# Fitting a minibinder to a cyanobacterial transcriptional regulator

A lone tyrosine stands out in the binding site of this target, a transcriptional regulator from Cyanophyceae. Much of the remaining site is a helical stretch that mixes hydrophobic and charged side chains. The binder has 65 residues and three helices.

Target sequence: MVTQMRPDHNAKNDSRDLIPIFSDCLGCKWTVNMLLCISEGINRPGTLLKNNPGLTTKVLNECLGRLIDYKILQKLTYPEIPPRVEYRLTNFGQELMRILLKIKELQDEFEHLSQS

Starting binder: SPKKKIKEIKEEIKKLGKRLIKLAKEEGLEEPLSEFLKAAINSKLPLPWKISFKLIYEEFKKANQ

In silico complex, binder last:
């Protein structure tokens, strides 16, 4: 995560420069695991934290916000008391998730070969 | 065979990548997708992930000739 270190001069004053942030999210195991959780119905902030040990609320909120900005996720707010928030994959996000799941299969096959 | 299975998975990733690229064009997301793929290739992701994003990026470049 450290060459995925904080975006240097970009993060502070350029809200449209999301490239370093995507690099950090991709270099972080939470992004893929969060998307997997959401695709399986684990889609509320609290349950996402519970299902991803080590994930902080700050990192969660940063990742969710950016995934919404890139149209990978959408946020749903239900008018319950108290209000309930859920996240859902968009159509673009669903296609991306299919790719991520297939890459996971590739990773599993690489690991299978190394275990003989 | 494990080699045959890996080859088949890589071909499916390429096929899915072509679909994603088409959807990105339809949604106006080509530039974000391009930057995403470049960042992923240059990241600390495990090798199977970097190989996969490289395959997709090659398809992206072909589609934008």
């Amino acid at each position: 995560m450290v060459t995925q270190m904080r975006p240097d001069h970009n993060a502070k004053n350029d809200s449209r420069d999301l490239i370093p942030i995507f690099s950090d999210c991709l270099g972080c195991k939470w992004t893929v695991n969060m998307l997997l959780c959401i695709s399986e119905g684990i889609n509320r902030p609290g349950t996402l934290l519970k299902n991803n040990p080590g994930l902080t609320t700050k990192v969660l909120n940063e990742c969710l916000g950016r995934l919404i900005d890139y149209k990978i996720l959408q946020k749903l707010t239900y008018p319950e008391i108290p209000p309930r928030v859920e996240y859902r994959l968009t159509n673009f996000g669903q296609e991306l998730m299919r790719i991520l799941l297939k890459i996971k299969e590739l990773q599993d096959e690489f690991e299978h070969l190394s275990q003989s | 065979s494990p080699k045959k299975k890996i080859k088949e998975i890589k071909e499916e990733i390429k096929k899915l990548g072509k679909r994603l690229i088409k959807l990105a064009k339809e949604e106006g997301l080509e530039e974000p997708l391009s930057e995403f793929l470049k960042a992923a290739i240059n990241s600390k992701l495990p090798l199977p992930w970097k190989i996969s994003f490289k395959l997709i990026y090659e398809e992206f470049k072909k589609a934008n000739q």

All structures and effects here come from computed models and comparisons between them, not from measurement. Each round applies changes to the reference, the best design so far, and they carry forward only if the result becomes the new reference. Changes and numbered positions always refer to the binder.

## The target's long helix and its flanks

Q: What do P2A, L20F and L29R do to the starting design?

A: Predicted affinity is about the same, so the start remains the reference. Binder Phe20 lies against target Phe92, Glu95, Leu96 and Ile99, as leucine did, suggesting room for a larger hydrophobic group. Binder Ala2 and Arg29 also keep their predecessors' partners.

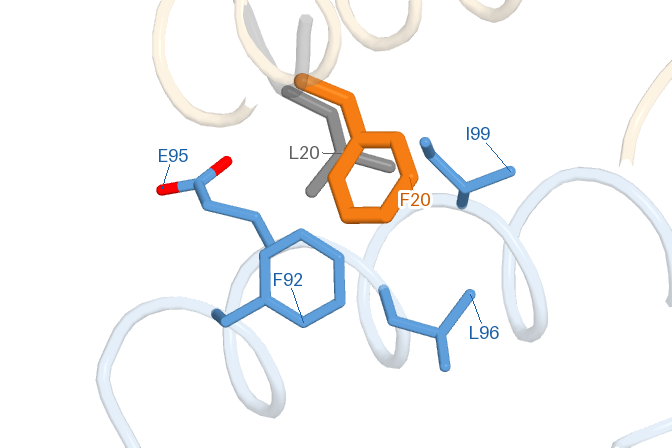
L20F beside target Phe92, Glu95, Leu96 and Ile99, with the old side chain gray, the new one orange and target residues blue. Each close-up shows one of several predicted models, with close polar atoms joined by dashes; some don't hold up in repeat predictions, and the text doesn't count them.

Q: How do F36M, A40Y and W49N fare?

A: They are computed to be neutral. Position 36 loses target Leu26, while position 40 gains it along with Ser23. Binder Asn49 gives up target Leu100 but keeps the hydrogen bond to Gln107. Gains and losses may cancel.

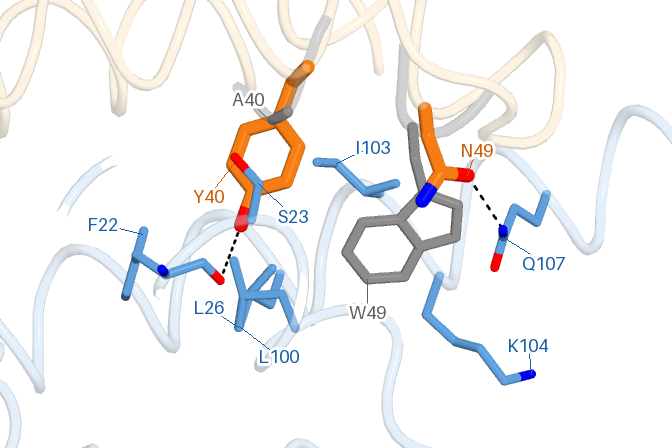
W49N and A40Y with target Ser23, Leu26, Leu100, Ile103 and Gln107.

Q: What follows from K5I, L29N and L45I?

A: Predicted binding hardly moves. Position 5 loses its salt bridge to target Glu109, and position 29 lets go of target Phe92, so neither interaction appears essential. Position 45 has no stable partner before or after.

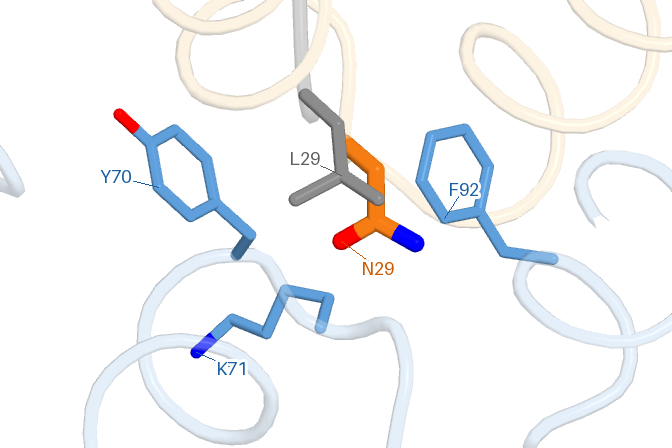
L29N near target Tyr70, Lys71 and Phe92.

Q: What happens with P2V, E12P and L20R?

A: Predicted affinity is far lower, and the binder cannot be placed reliably. With no new contacts to read, chemistry offers likely causes: proline can disrupt helix 1, and arginine brings a charge to where leucine met target Phe92, Leu96 and Ile99.

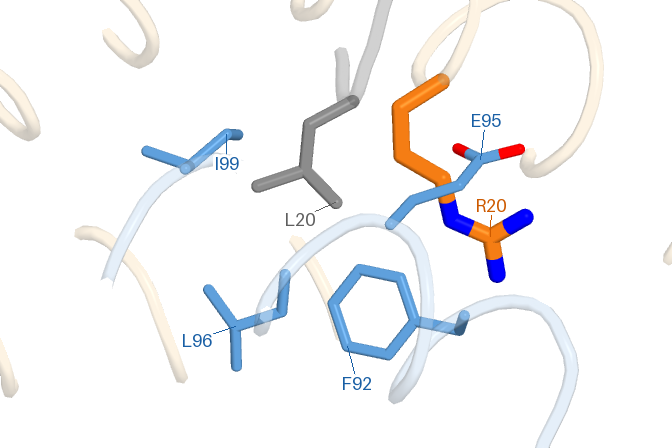
L20R with target Phe92, Glu95, Leu96 and Ile99.

Q: How does the design respond to I9Y, I13Y and G17I?

A: It becomes a poorer predicted binder. The pose shifts, and both tyrosines lose the contact their isoleucines had with target Lys102, although binder Tyr9 hydrogen-bonds to target Glu109. The added bulk may prevent helix 1 from seating as before.

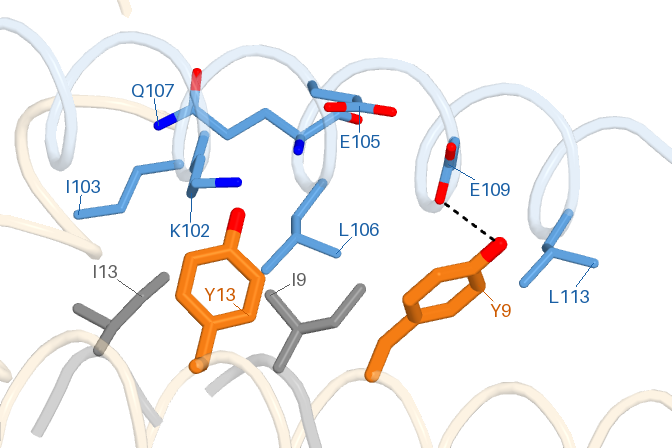
I9Y and I13Y with target Lys102, Ile103, Leu106, Glu109 and Leu113.

Q: What is the effect of G17A, R19N and L23I?

A: Modelled affinity stays level. Binder Asn19 forfeits arginine's salt bridge to target Glu95 but also removes a positive charge near target Arg98, possibly an even trade. Position 23 keeps target Phe92 and Glu95 while losing Asn91, and position 17 still only grazes target Ile99.

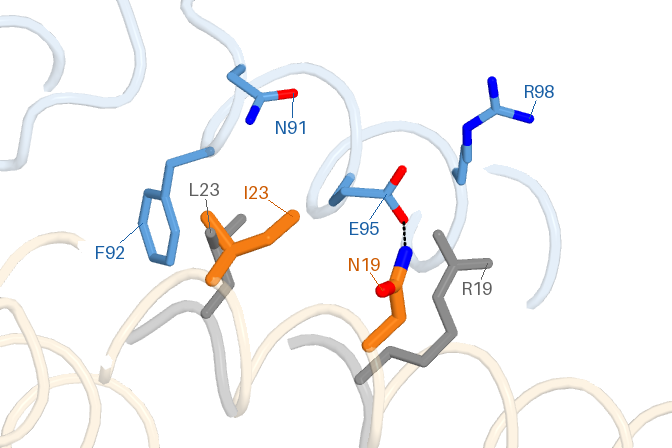
L23I and R19N beside target Asn91, Phe92, Glu95 and Arg98.

## Around target Tyr70 and Ile99

Q: What comes of P32I and S43A?

A: Predicted affinity is higher, and this design becomes the reference. Binder Ile32 keeps proline's contact with target Tyr70 and adds Lys71, while position 43, in a loop, has no lasting contact either way. Isoleucine may cover more surface and steady helix 2, but the changes were not tested apart.

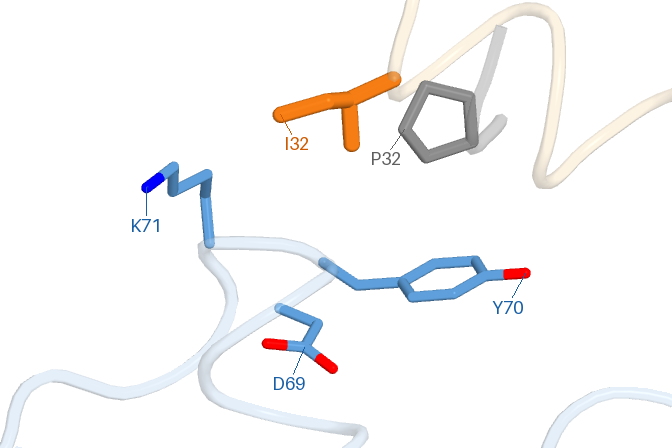
P32I next to target Asp69, Tyr70 and Lys71.

Q: Where do L16A, L29F and L45I lead?

A: The combination is computed to be unfavorable. Binder Leu16 spanned target Arg98, Ile99 and Lys102, whereas alanine reaches only Ile99. That lost cover may outweigh the new contacts of binder Ile45 with target Pro20 and Ile21. Position 29 keeps its partners.

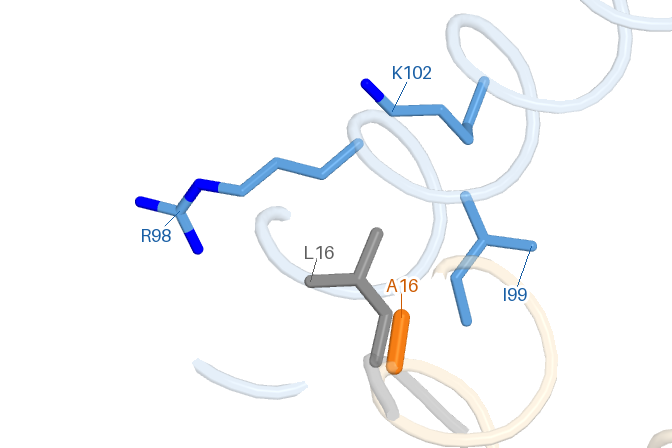
L16A opposite target Arg98, Ile99 and Lys102.

## The target's Glu105 to Leu113 stretch

Q: What about I6V and L29I?

A: The result is an equivalent predicted binder. The shorter binder Val6 loses target Glu109 but retains the hydrophobic Leu106 and Phe110, which may matter more. Position 29 still meets target Lys71 and Phe92.

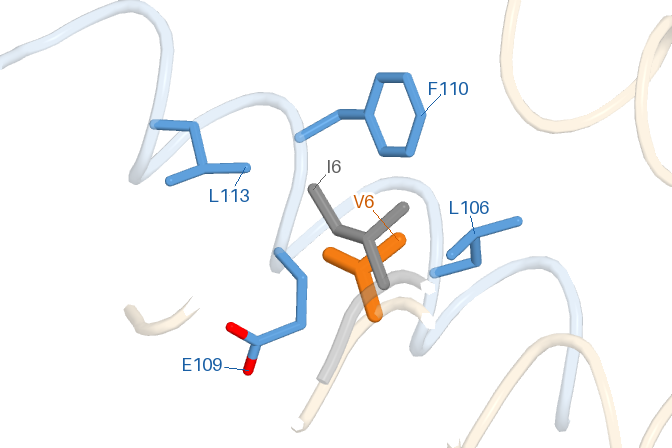
I6V with target Leu106, Glu109, Phe110 and Leu113.

Q: How do P2T and I9K compare with the reference?

A: There is little difference in predicted affinity. Binder Lys9 forms a salt bridge with target Glu105 but sits near the like-charged target Lys102, so attraction and repulsion may balance. Binder Thr2 touches target Glu109 as well as Leu113.

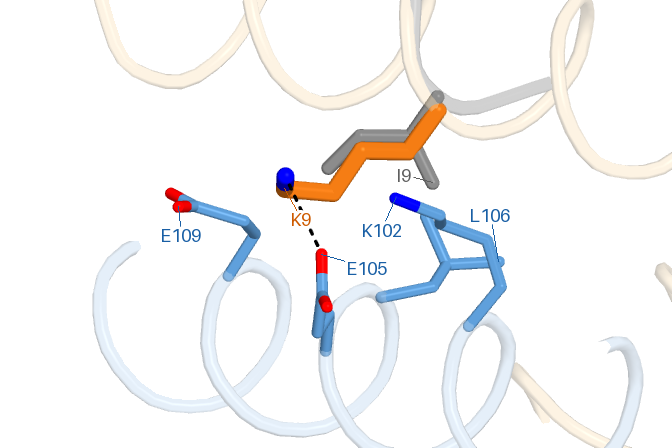
I9K among target Lys102, Glu105, Leu106 and Glu109.

Q: What do K5R and I51L bring?

A: The pair is computed to be neutral. Binder Arg5 adds a salt bridge to target Glu105, while position 51 loses its contact with target Phe110. Exposed ion pairs often contribute little, because water competes for the charges.

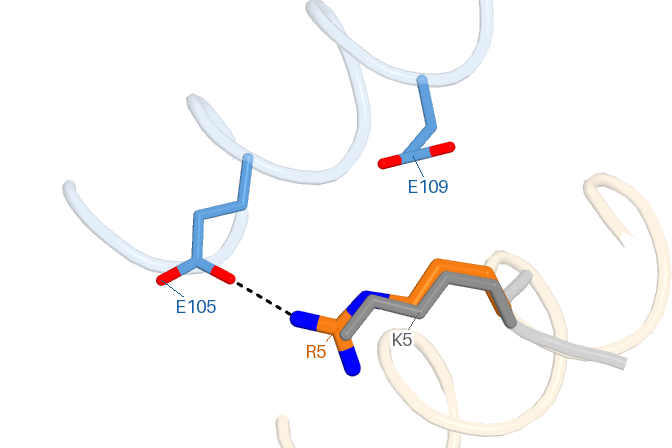
K5R with target Glu105 and Glu109.

Q: How does a round with P2T, K10M and A40Q turn out?

A: It yields a better predicted binder, which becomes the reference. Binder Gln40 hydrogen-bonds to the backbone of target Leu26, where alanine had no stable contact. Binder Thr2 again adds target Glu109, and position 10 stays on target Leu106. Elsewhere, binder Leu45 and Trp49 gain target Asp24 and Ser23, respectively. Since P2T also appeared in a neutral round, closer engagement of this target loop is a plausible cause, though no change is isolated.

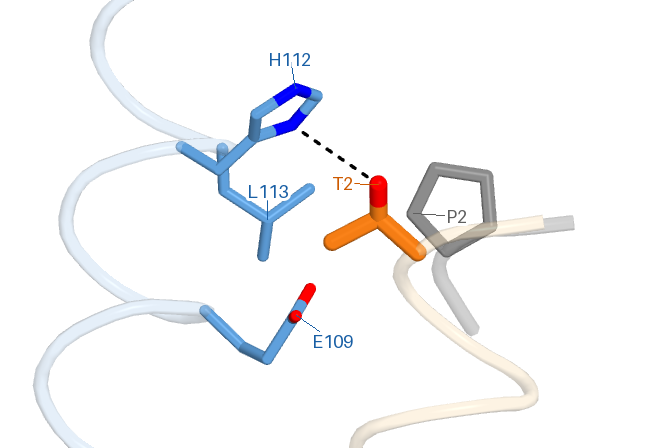
P2T near target Glu109, His112 and Leu113.

## The target's Leu26 pocket and Leu106 face

Q: What results from L20M, F36Y and I51L?

A: Predicted affinity is lower. In the reference, binder Phe36 nestles among target Cys25, Leu26, Tyr70, Ile72 and Leu96. Tyrosine keeps only Tyr70 and Leu96, and the hydrogen bond from binder Gln40 disappears. A hydroxyl may suit this oily pocket poorly, although position 51 also loses target Leu106. Position 20 keeps its partners.

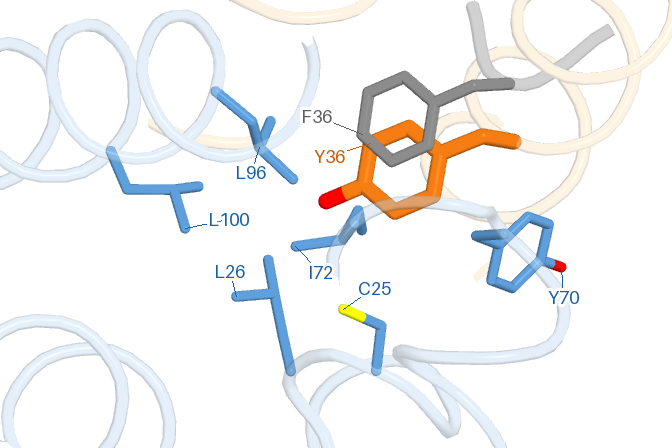
F36Y among target Cys25, Leu26, Tyr70, Ile72 and Leu96.

Q: How do I6L, E27G and L47I play out?

A: Together they are computed to be unfavorable. Binder Leu6 retains target Glu109 but loses Leu106, Phe110 and Leu113, and position 47 also parts from target Phe110. Side-chain shape may therefore matter alongside hydrophobicity. Glycine at position 27 could also loosen helix 1.

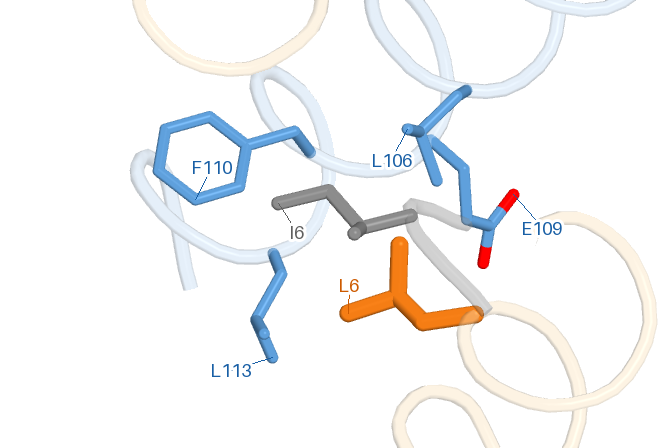
I6L with target Leu106, Glu109, Phe110 and Leu113.

Q: What is the outcome of I9H and I13G?

A: This variant is a poorer predicted binder. Binder Ile13 rested on target Lys102, Ile103 and Leu106, and glycine has no side chain to fill that space. Binder His9 keeps only target Glu105. Thinner hydrophobic packing along helix 1 is the likely cost.

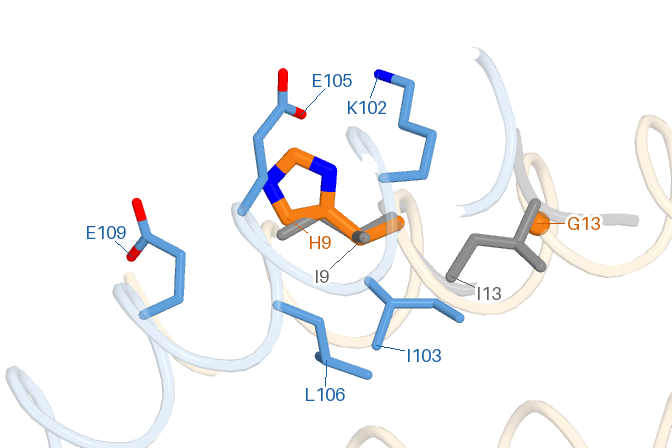
I9H and I13G facing target Lys102, Ile103, Glu105 and Leu106.

Q: What do R19K and F36H do?

A: They give lower predicted affinity. Binder Lys19 preserves the salt bridge to target Glu95, but binder His36 touches only Cys25 in the target pocket, and the hydrogen bond from position 40 is lost. The smaller, more polar ring seems the likelier cause.

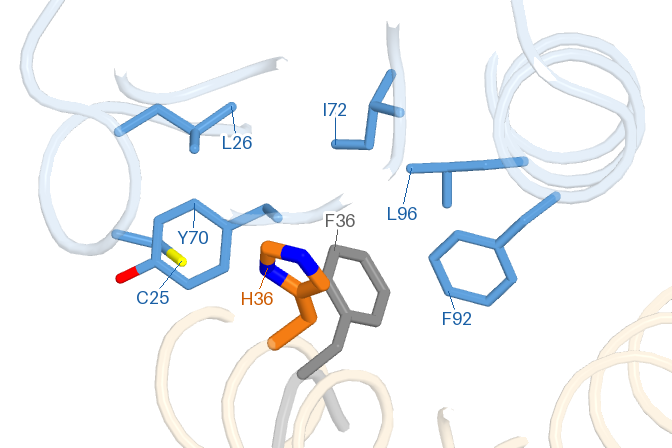
F36H with target Cys25, Leu26, Tyr70, Ile72 and Leu96.

Q: How does the binder fare with I13Y and P48K?

A: It is a much poorer predicted binder, and its pose shifts. Binder Pro48 lay against target Leu106, Gln107 and Phe110. Lysine keeps Gln107 and forms a salt bridge with target Glu111, but leaves the hydrophobic pair and approaches target Lys104. Position 13 again loses target Lys102. Both rounds containing I13Y shift the pose, hinting at crowding, though neither tests it alone.

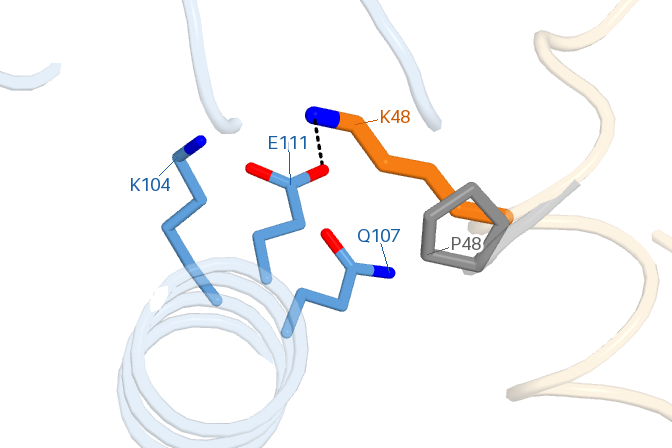
P48K with target Lys104, Gln107 and Glu111, the old binder superimposed on the new pose.

Q: What happens with K3R, E27Y and F36Y?

A: The set is computed to be strongly unfavorable. Binder Tyr36 loses target Cys25 and Ile72, and the hydrogen bond from position 40 vanishes again. Binder Tyr27 gains a hydrogen bond to target Asn91, while binder Arg3 finds no stable partner. F36Y is again a suspect, but the contacts do not explain why this drop is larger.

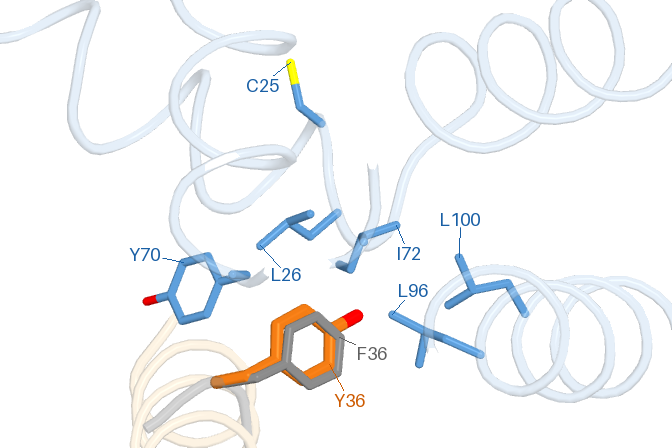
F36Y beside target Cys25, Leu26, Tyr70, Ile72 and Leu96.

## The whole interface

The best design comes from round 12 and carries P2T, K10M, P32I, A40Q and S43A. Its predicted affinity is far higher than that of the start, and its interface is modelled with confidence.

Final binder: STKKKIKEIMEEIKKLGKRLIKLAKEEGLEEILSEFLKAQINAKLPLPWKISFKLIYEEFKKANQ

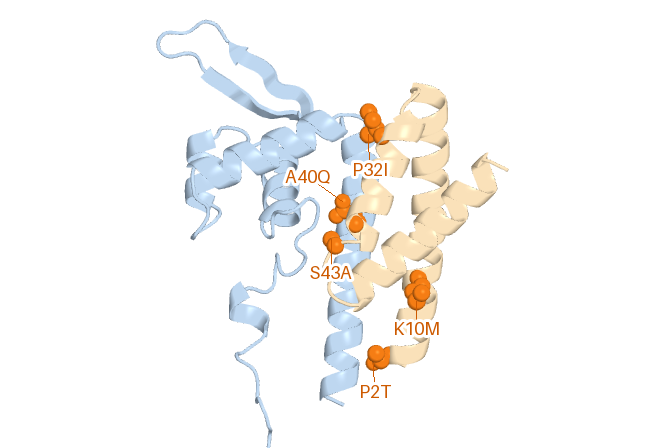
The final complex, with the target pale blue, the binder pale orange and side chains that differ from the start as orange spheres.

The predictions favor a hydrophobic stripe of binder Ile6, Ile9, Ile13, Leu16 and Leu20 along the target helix from Phe92 to Leu113. Binder Pro48 and Trp49 support it from helix 3, around target Ile103 to Phe110. On helix 2, they favor Ile32 beside target Tyr70, a nonpolar Phe36 in the neighboring pocket, and Gln40 bonding to the backbone of target Leu26. Positions 2, 5 and 29 appear to accept varied side chains.

Because changes always came in groups, these preferences are inferences. The predictions argue against polar rings at position 36, tyrosine or glycine at 13, alanine at 16, leucine at 6, positive charge at 20 or 48, and proline in the middle of helix 1.